# Side-chain swaps in a nanobody directed at a gammaproteobacterial thioesterase

Target, a thioesterase from Gammaproteobacteria: MYSQTIQPRFNETDALGHINNTVVAAWFEGCRDPLFRLFTPELNPAQWRLILAKFSVEFHAELFYGEPVEIRTWVSRVGTSSFDVSQQAWQLGKHCASGVAVMVHYDFNAKQSAALTETLKAQLLAL

Starting nanobody (VHH): QVQLQESGGGLVQAGGSLRLSCAASGNSFSTYNMGWYRQAPGKEREFVAAISSLGSTVYADSVKGRFTISRDNAKNTVYLQMNSLKPEDTAVYYCASIGYDYWGQGTQVTVSS

Co-folded model of the target and the binder:
């Protein structure tokens, strides 16, 4: 598990002063870079080797502008060619949102899924 | 924020079995990926096995088919069942948590021929 701190922006609030729900999904995506570097160390899109197959976000409490948000990220499952990225958003010690992204290791030249090596699986679980 | 304590090491004859335990204290054990490493004298610490928060497992090639990692989230405990032990398995075994930021003190396993 690693964590990253996000400072909410004023333009990310809705008319009620709450962080827009779609912003949380964008924060989760932006916090996956350490995972992406295991497959594409320079984050070069031309050498990308991952597909997002599915993601979900659950909202447990409202997030507010003016206070930092901690995004916690870890790999919760590894399969043959896919893995689950679990994420949580925390503000002021409160668990406000949860996310799961299903990532697929993919060979874009062969246009098919590619196995995760045992080394990659271990590296994913060690993040 | 997490404290880890290994137990279950000892002396065993080749072909024998041992079960290592790793007791974790602290919050949110169920979100941690857990692992076992080992270090023989004069060698670098090497990966043995890992288990994800949801129970996915990974093994080093040298232990596949002989060792089984498991977890009990209700007891905040990770296990390493070691079967068909060989003299080459002689090492100090360390339990570790997510990112390997938290380490136990280690438990000695000695396999005699």

The target site comprises a strand running from Trp74 to Val78, a helix from Glu118 to Ala126, and the N-terminal Met1. Residues are numbered sequentially along each chain, without an antibody numbering scheme. All structures and changes in binding described here are predictions, with no measurement behind them.

In the starting nanobody, CDR1 and CDR2 lie against the target strand, largely through hydrogen bonds, and also reach the helix. CDR3 meets target Met1 and Ala126. From the binder's framework, Phe47 rests on target Ala122, and Lys64 forms a salt bridge with target Glu118. Each trial is made from and compared with the current lead, initially this design.

## Trial 1: S52L and I98V

With S52L and I98V, the design scores far below the current lead. Binder Ser52 in CDR2 hydrogen-bonds to the backbone of target Ser76 and lies against target Leu125, while binder Ile98 in CDR3 touches target Met1. The variant cannot be placed reliably on the target. Leucine removes a hydroxyl and adds bulk between strand and helix, a plausible cause, although the two swaps are not separated.

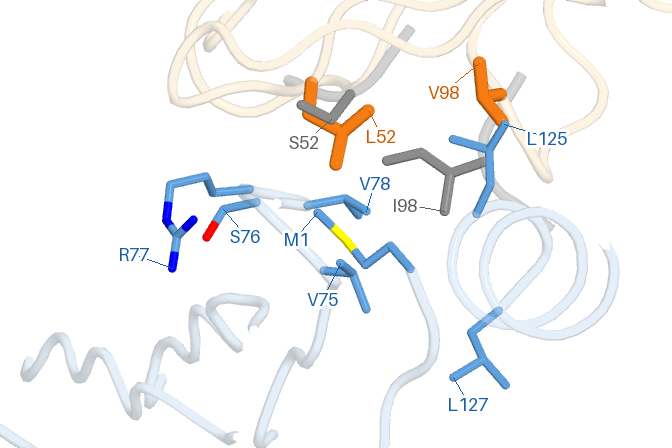
S52L and I98V near target Met1, Ser76 and Leu125, with old side chains gray, new ones orange and target residues blue. In every panel, a dashed line is a polar contact in that particular model; the discussion ignores those that don't recur across predictions.

## Trial 2: S56M

S56M is predicted to impair binding severely. Binder Ser56 in CDR2 sits against target Arg77 and Val78 and hydrogen-bonds to the latter's backbone. With methionine there, no dependable binding mode emerges. This lone swap suggests that the strand needs a small polar partner here, since a long nonpolar chain cannot supply the bond and may not fit.

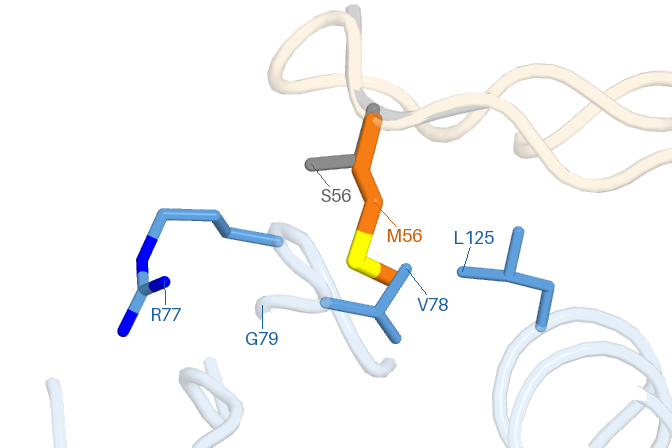
S56M, overlaid on the earlier design's pose, beside target Arg77, Val78 and Gly79.

## Trial 3: L54V, I98T and G99N

After L54V, I98T and G99N, predicted affinity decreases sharply. Binder Leu54 in CDR2 contacts target Ser76 and shares a main-chain hydrogen bond with it, whereas Val54 loses both interactions and leans on target Arg77. Binder Thr98 only grazes the target Met1 that isoleucine rests against. Binder Asn99 keeps glycine's main-chain bond to target Ala126 and adds a bond to the backbone of target Met1. The lost strand bond and nonpolar contact may outweigh that addition.

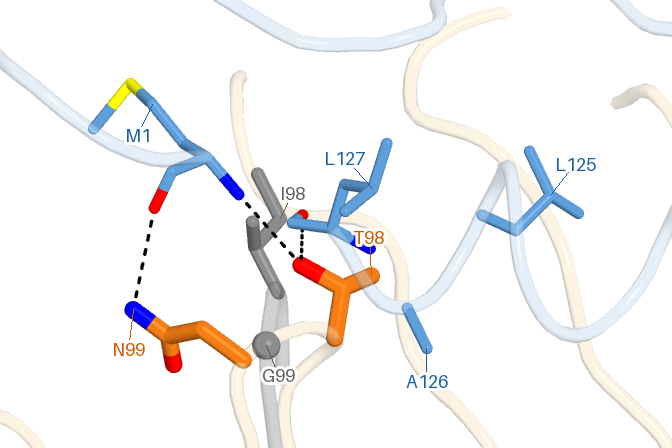
I98T and G99N with target Met1, Leu125, Ala126 and Leu127.

## Trial 4: V58Y and I98V

The pair V58Y and I98V scores far below the current lead. Binder Val58 in CDR2 lies on the target helix at Lys121 and Ala122, and the variant has no well-defined position. A tyrosine ring may be too large for this close approach. However, I98V, which shortens the side chain facing target Met1, also appears in trial 1 and could contribute to both losses.

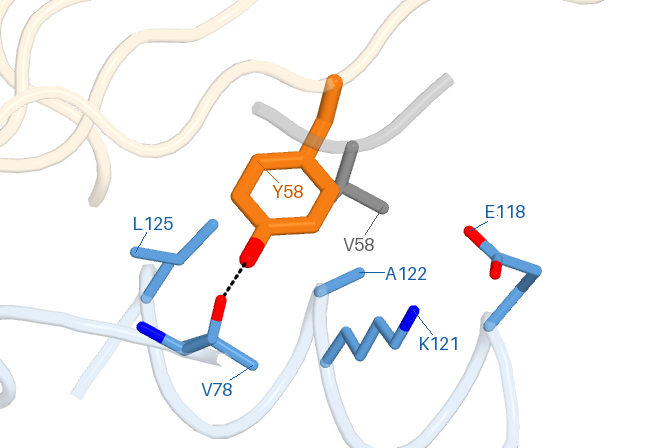
V58Y beside target Glu118, Lys121, Ala122 and Leu125.

## Trial 5: T31S, N33G and S56G

Together, T31S, N33G and S56G are predicted to impair binding greatly. In the binder's CDR1, Thr31 lies against target Trp74, and Asn33 links strand and helix by bonding to the backbones of target Val75 and Leu125. The variant's placement is uncertain. The glycines remove hydrogen-bonding side chains and may loosen both loops, so small size alone seems insufficient.

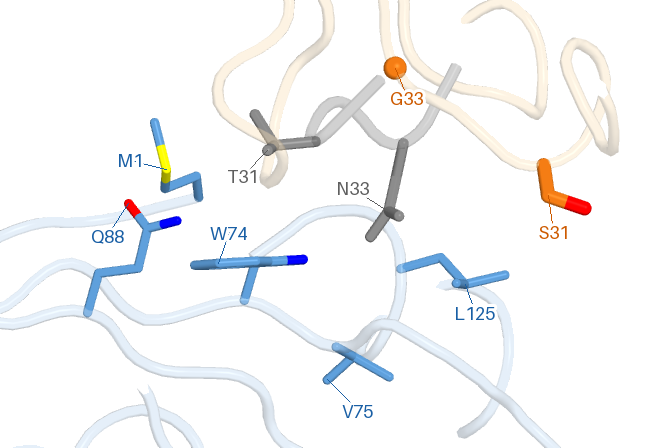
N33G and T31S near target Trp74, Val75 and Leu125.

## Trial 6: I98L

With I98L, predicted affinity increases greatly, and the variant becomes the current lead. Binder Ile98 contacts target Met1, whereas Leu98 settles against target Leu125, and binder Tyr100 takes up contact with Met1. Leucine is isoleucine's isomer, branched one carbon farther from the backbone. The gain therefore probably comes from shape, which lets CDR3 cover both nonpolar target residues.

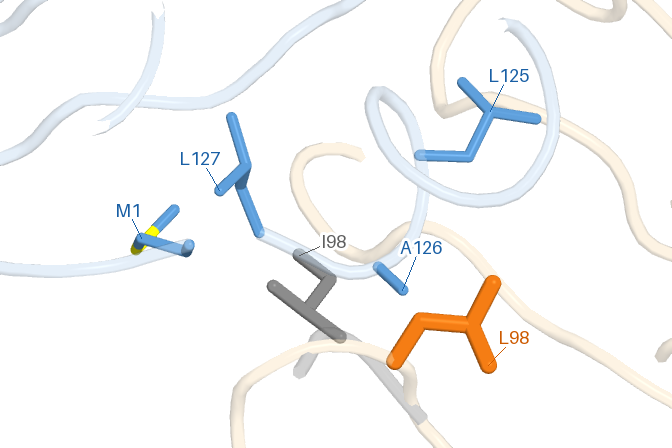
I98L among target Met1, Leu125, Ala126 and Leu127.

## Trial 7: N33V, L54H and V58E

The variant carrying N33V, L54H and V58E scores far below the current lead. No trustworthy complex is obtained, so only the old contacts offer clues. Valine cannot reproduce the bonds from binder Asn33 to the target backbone, histidine puts a ring beside target Ser76, and glutamate brings charge to a nonpolar contact with the helix. Any of these could be responsible.

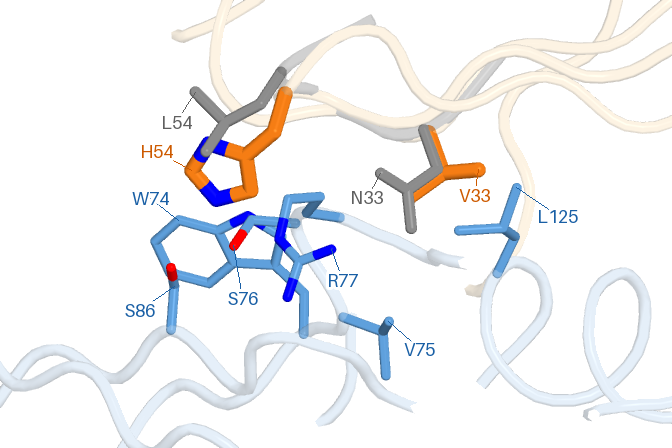
N33V and L54H, superimposed on the earlier design's pose, near target Val75, Ser76 and Leu125.

## Trial 8: S28D, T31I and Y32R

The CDR1 swaps S28D, T31I and Y32R are predicted to improve binding, and all are carried forward. Binder Ile31 keeps threonine's backbone hydrogen bond and packing with target Trp74 and also reaches target Met1. Binder Arg32 brushes Met1 where tyrosine has no steady contact, and position 28 has none before or after. Binder Phe47 regains its starting contact with target Ala122. The larger nonpolar surface at position 31 may help, but no single swap can be credited.

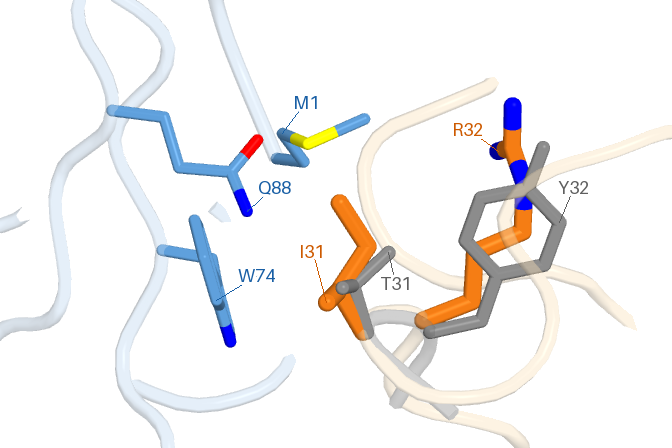
T31I and Y32R with target Met1, Trp74 and Gln88.

## Trial 9: S53T, S56P and G99K

S53T, S56P and G99K bring a large decrease in predicted affinity. In the current lead, binder Ser53 hydrogen-bonds to target Trp74, Ser56 to the backbone of target Val78, and Gly99 to that of target Ala126. The variant finds no convincing position. Proline lacks serine's hydroxyl and restricts the loop, while threonine and lysine may crowd close contacts.

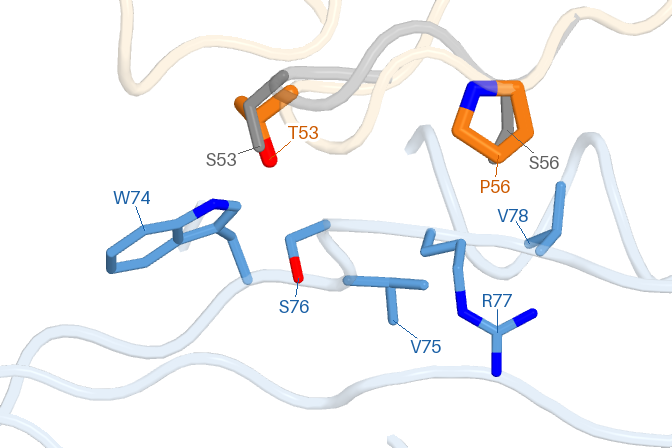
S56P and S53T, laid over the earlier design's pose, along target Trp74 to Val78.

## Trial 10: I51T, S52D and S56I

Combining I51T, S52D and S56I is predicted to impair binding severely. Binder Ile51 only skims target Leu125, but both serines bond to the backbone of the target strand. New contacts cannot be assigned with confidence. Isoleucine offers no side-chain hydrogen bond, and aspartate probably puts a charge in a confined space.

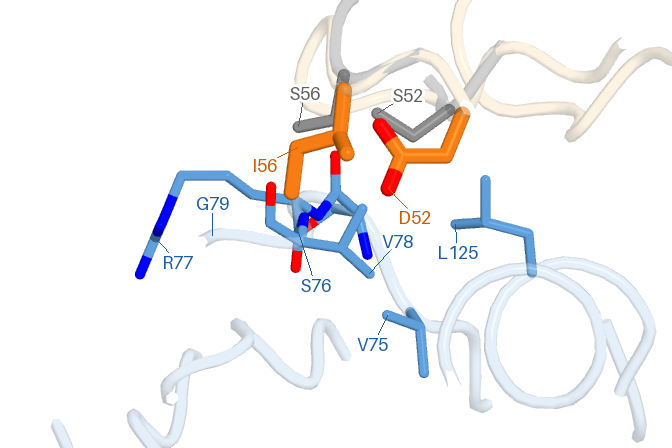
S52D and S56I, overlaid on the earlier design's pose, near target Ser76, Arg77, Val78 and Leu125.

## Trial 11: D28F and S52D

With D28F and S52D, the design scores far below the current lead. Its binding geometry is unresolved. Binder Asp28 has no steady target contact, so suspicion falls on position 52, where charged aspartate cannot donate a hydrogen bond to the backbone of target Ser76 as serine can. An effect of phenylalanine on the shape of CDR1 remains possible.

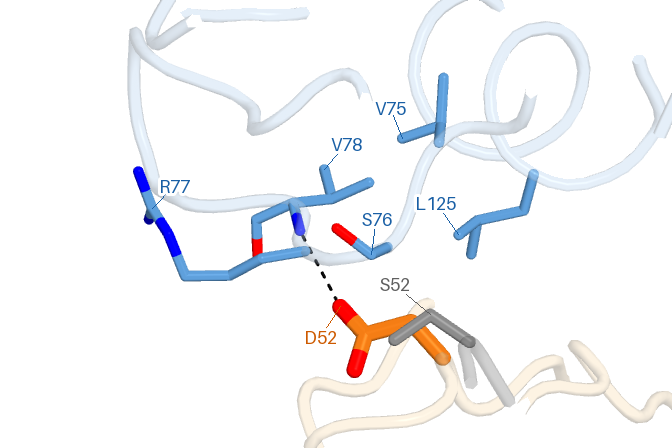
S52D beside target Val75, Ser76 and Leu125.

## Trial 12: I51Y, S52H and V58Y

On introducing I51Y, S52H and V58Y, predicted affinity decreases steeply. The original binder residues lie near target Ser76, Lys121, Ala122 and Leu125, and the variant yields no reliable complex. Each swap adds an aromatic ring, so crowding of CDR2 against the strand and helix is a reasonable inference.

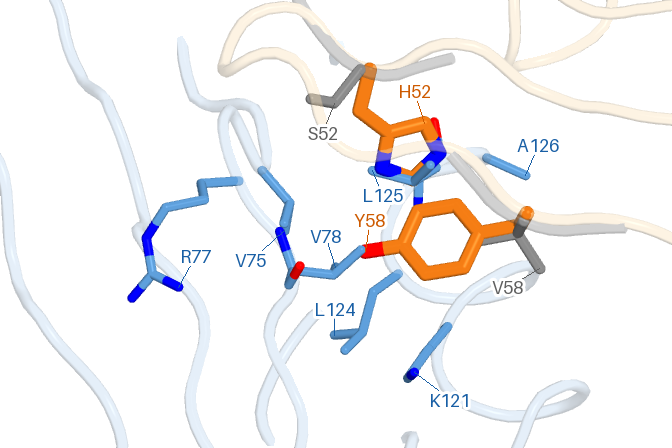
V58Y and S52H, superimposed on the earlier design's pose, near target Val78, Lys121 and Leu125.

## Trial 13: I31T and L54G

I31T and L54G leave predicted affinity about unchanged, and the current lead is kept. Binder Thr31 retains the interactions with target Trp74 but not Met1, and binder Phe47 loses contact with target Ala122. Binder Gly54 gives up packing against target Ser76 yet preserves the main-chain bond to it. Unless the swaps offset each other, the backbone bonds at these positions seem to matter more than the extra side-chain surface.

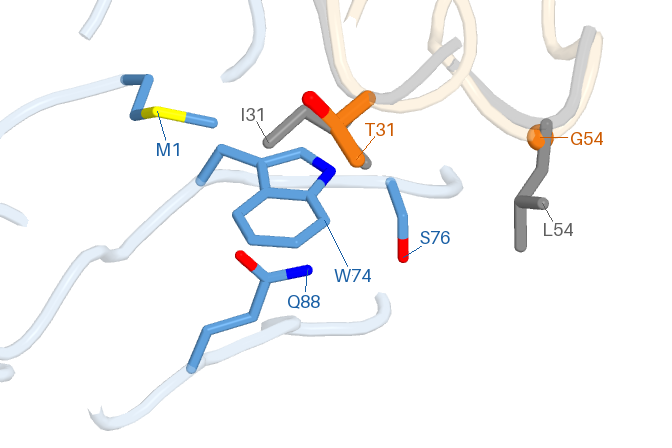
I31T and L54G with target Met1, Trp74 and Ser76.

## Trial 14: L54K and Y100P

The design with L54K and Y100P scores above the current lead and replaces it. Binder Lys54 keeps leucine's main-chain bond and packing with target Ser76. Binder Pro100 has only a glancing contact with target Met1 where tyrosine rests against it, but binder Gly99 gains a main-chain bond to Met1. Binder Leu98 loses its contact with target Leu125. Proline may hold CDR3 in a shape that favors the new bond, though the lysine could equally contribute.

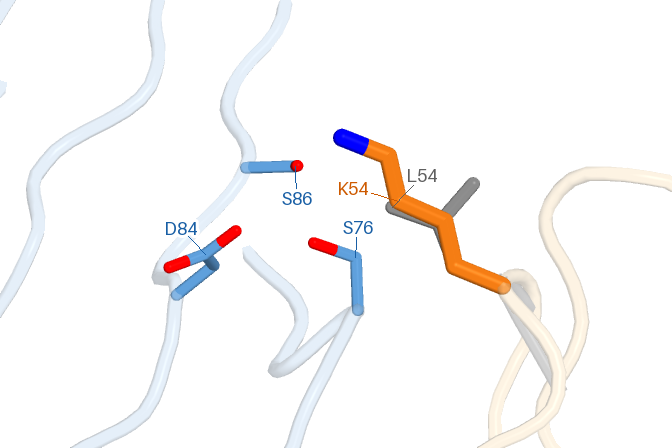
L54K near target Ser76, Asp84 and Ser86.

## Trial 15: N33I

N33I is predicted to impair binding greatly. Binder Asn33 bonds to the backbones of target Val75 and Leu125, and with isoleucine the nanobody has no dependable placement. Isoleucine is of broadly similar size but is β-branched and lacks the amide. This isolated swap suggests that nonpolar contact with target Leu125 cannot replace the polar bridge.

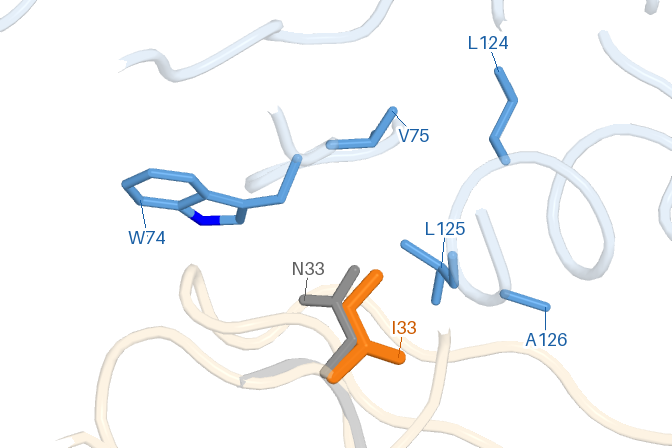
N33I, laid over the earlier design's pose, among target Trp74, Val75 and Leu125.

## Trial 16: I31L and N33Y

With I31L and N33Y, predicted affinity decreases sharply. Binder Ile31 lies against target Trp74 and binder Asn33 spans strand and helix, but the variant's contacts are uncertain. Tyrosine's hydroxyl sits at the far end of a bulky ring, probably too distant to replace the amide. A contribution from leucine is not excluded.

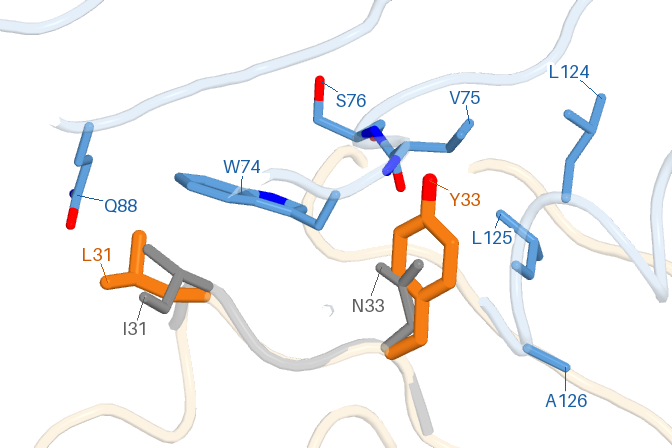
N33Y and I31L, overlaid on the earlier design's pose, near target Trp74, Val75 and Leu125.

## The design carrying S28D, T31I, Y32R, L54K, I98L and Y100P

The best design overall is that of trial 14, which includes the swaps from trials 6 and 8. It scores far above the starting nanobody, and its interface is predicted with confidence.

Final sequence: QVQLQESGGGLVQAGGSLRLSCAASGNDFSIRNMGWYRQAPGKEREFVAAISSKGSTVYADSVKGRFTISRDNAKNTVYLQMNSLKPEDTAVYYCASLGPDYWGQGTQVTVSS

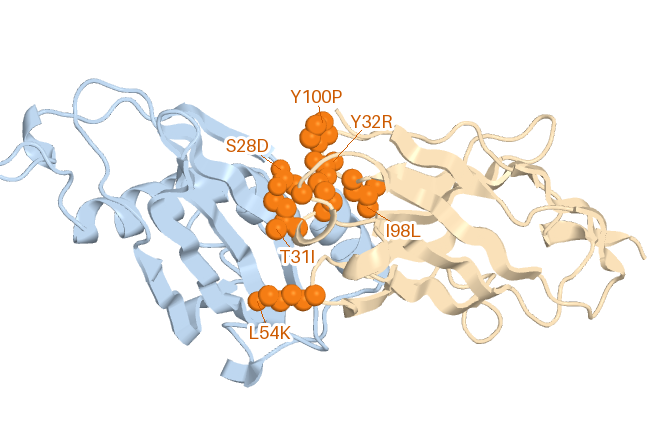
The final complex, with the target pale blue, the binder pale orange and side chains that differ from the start as orange spheres.

## What this target wants from a binder

The predictions favor compact polar side chains that hydrogen-bond to the target backbone: binder Asn33 to target Val75 and Leu125, Ser52 to target Ser76, and Ser56 to target Val78. Every variant altering one of these scores far lower, although only positions 33 and 56 are tested alone. Binder Ser53 bonding to target Trp74 and a compact Val58 on the helix also seem worth keeping, on evidence from combined swaps. The framework contacts of binder Phe47 and Lys64 are untested.

There is more freedom where the binder bonds through its own backbone. Position 31 accepts threonine or isoleucine, and position 54 accepts leucine, glycine or lysine, each preserving the bond to target Ser76. In CDR3, leucine at 98 gives the only isolated gain in predicted binding. It finally rests on target Ala126, beside a Gly99 that bonds to target Met1 and a proline at 100.

The predictions argue against bulky or charged replacements for binder Ser52, nonpolar residues or glycine at 33 and 56, and, more tentatively, large or charged residues at 58 and β-branched ones at 98.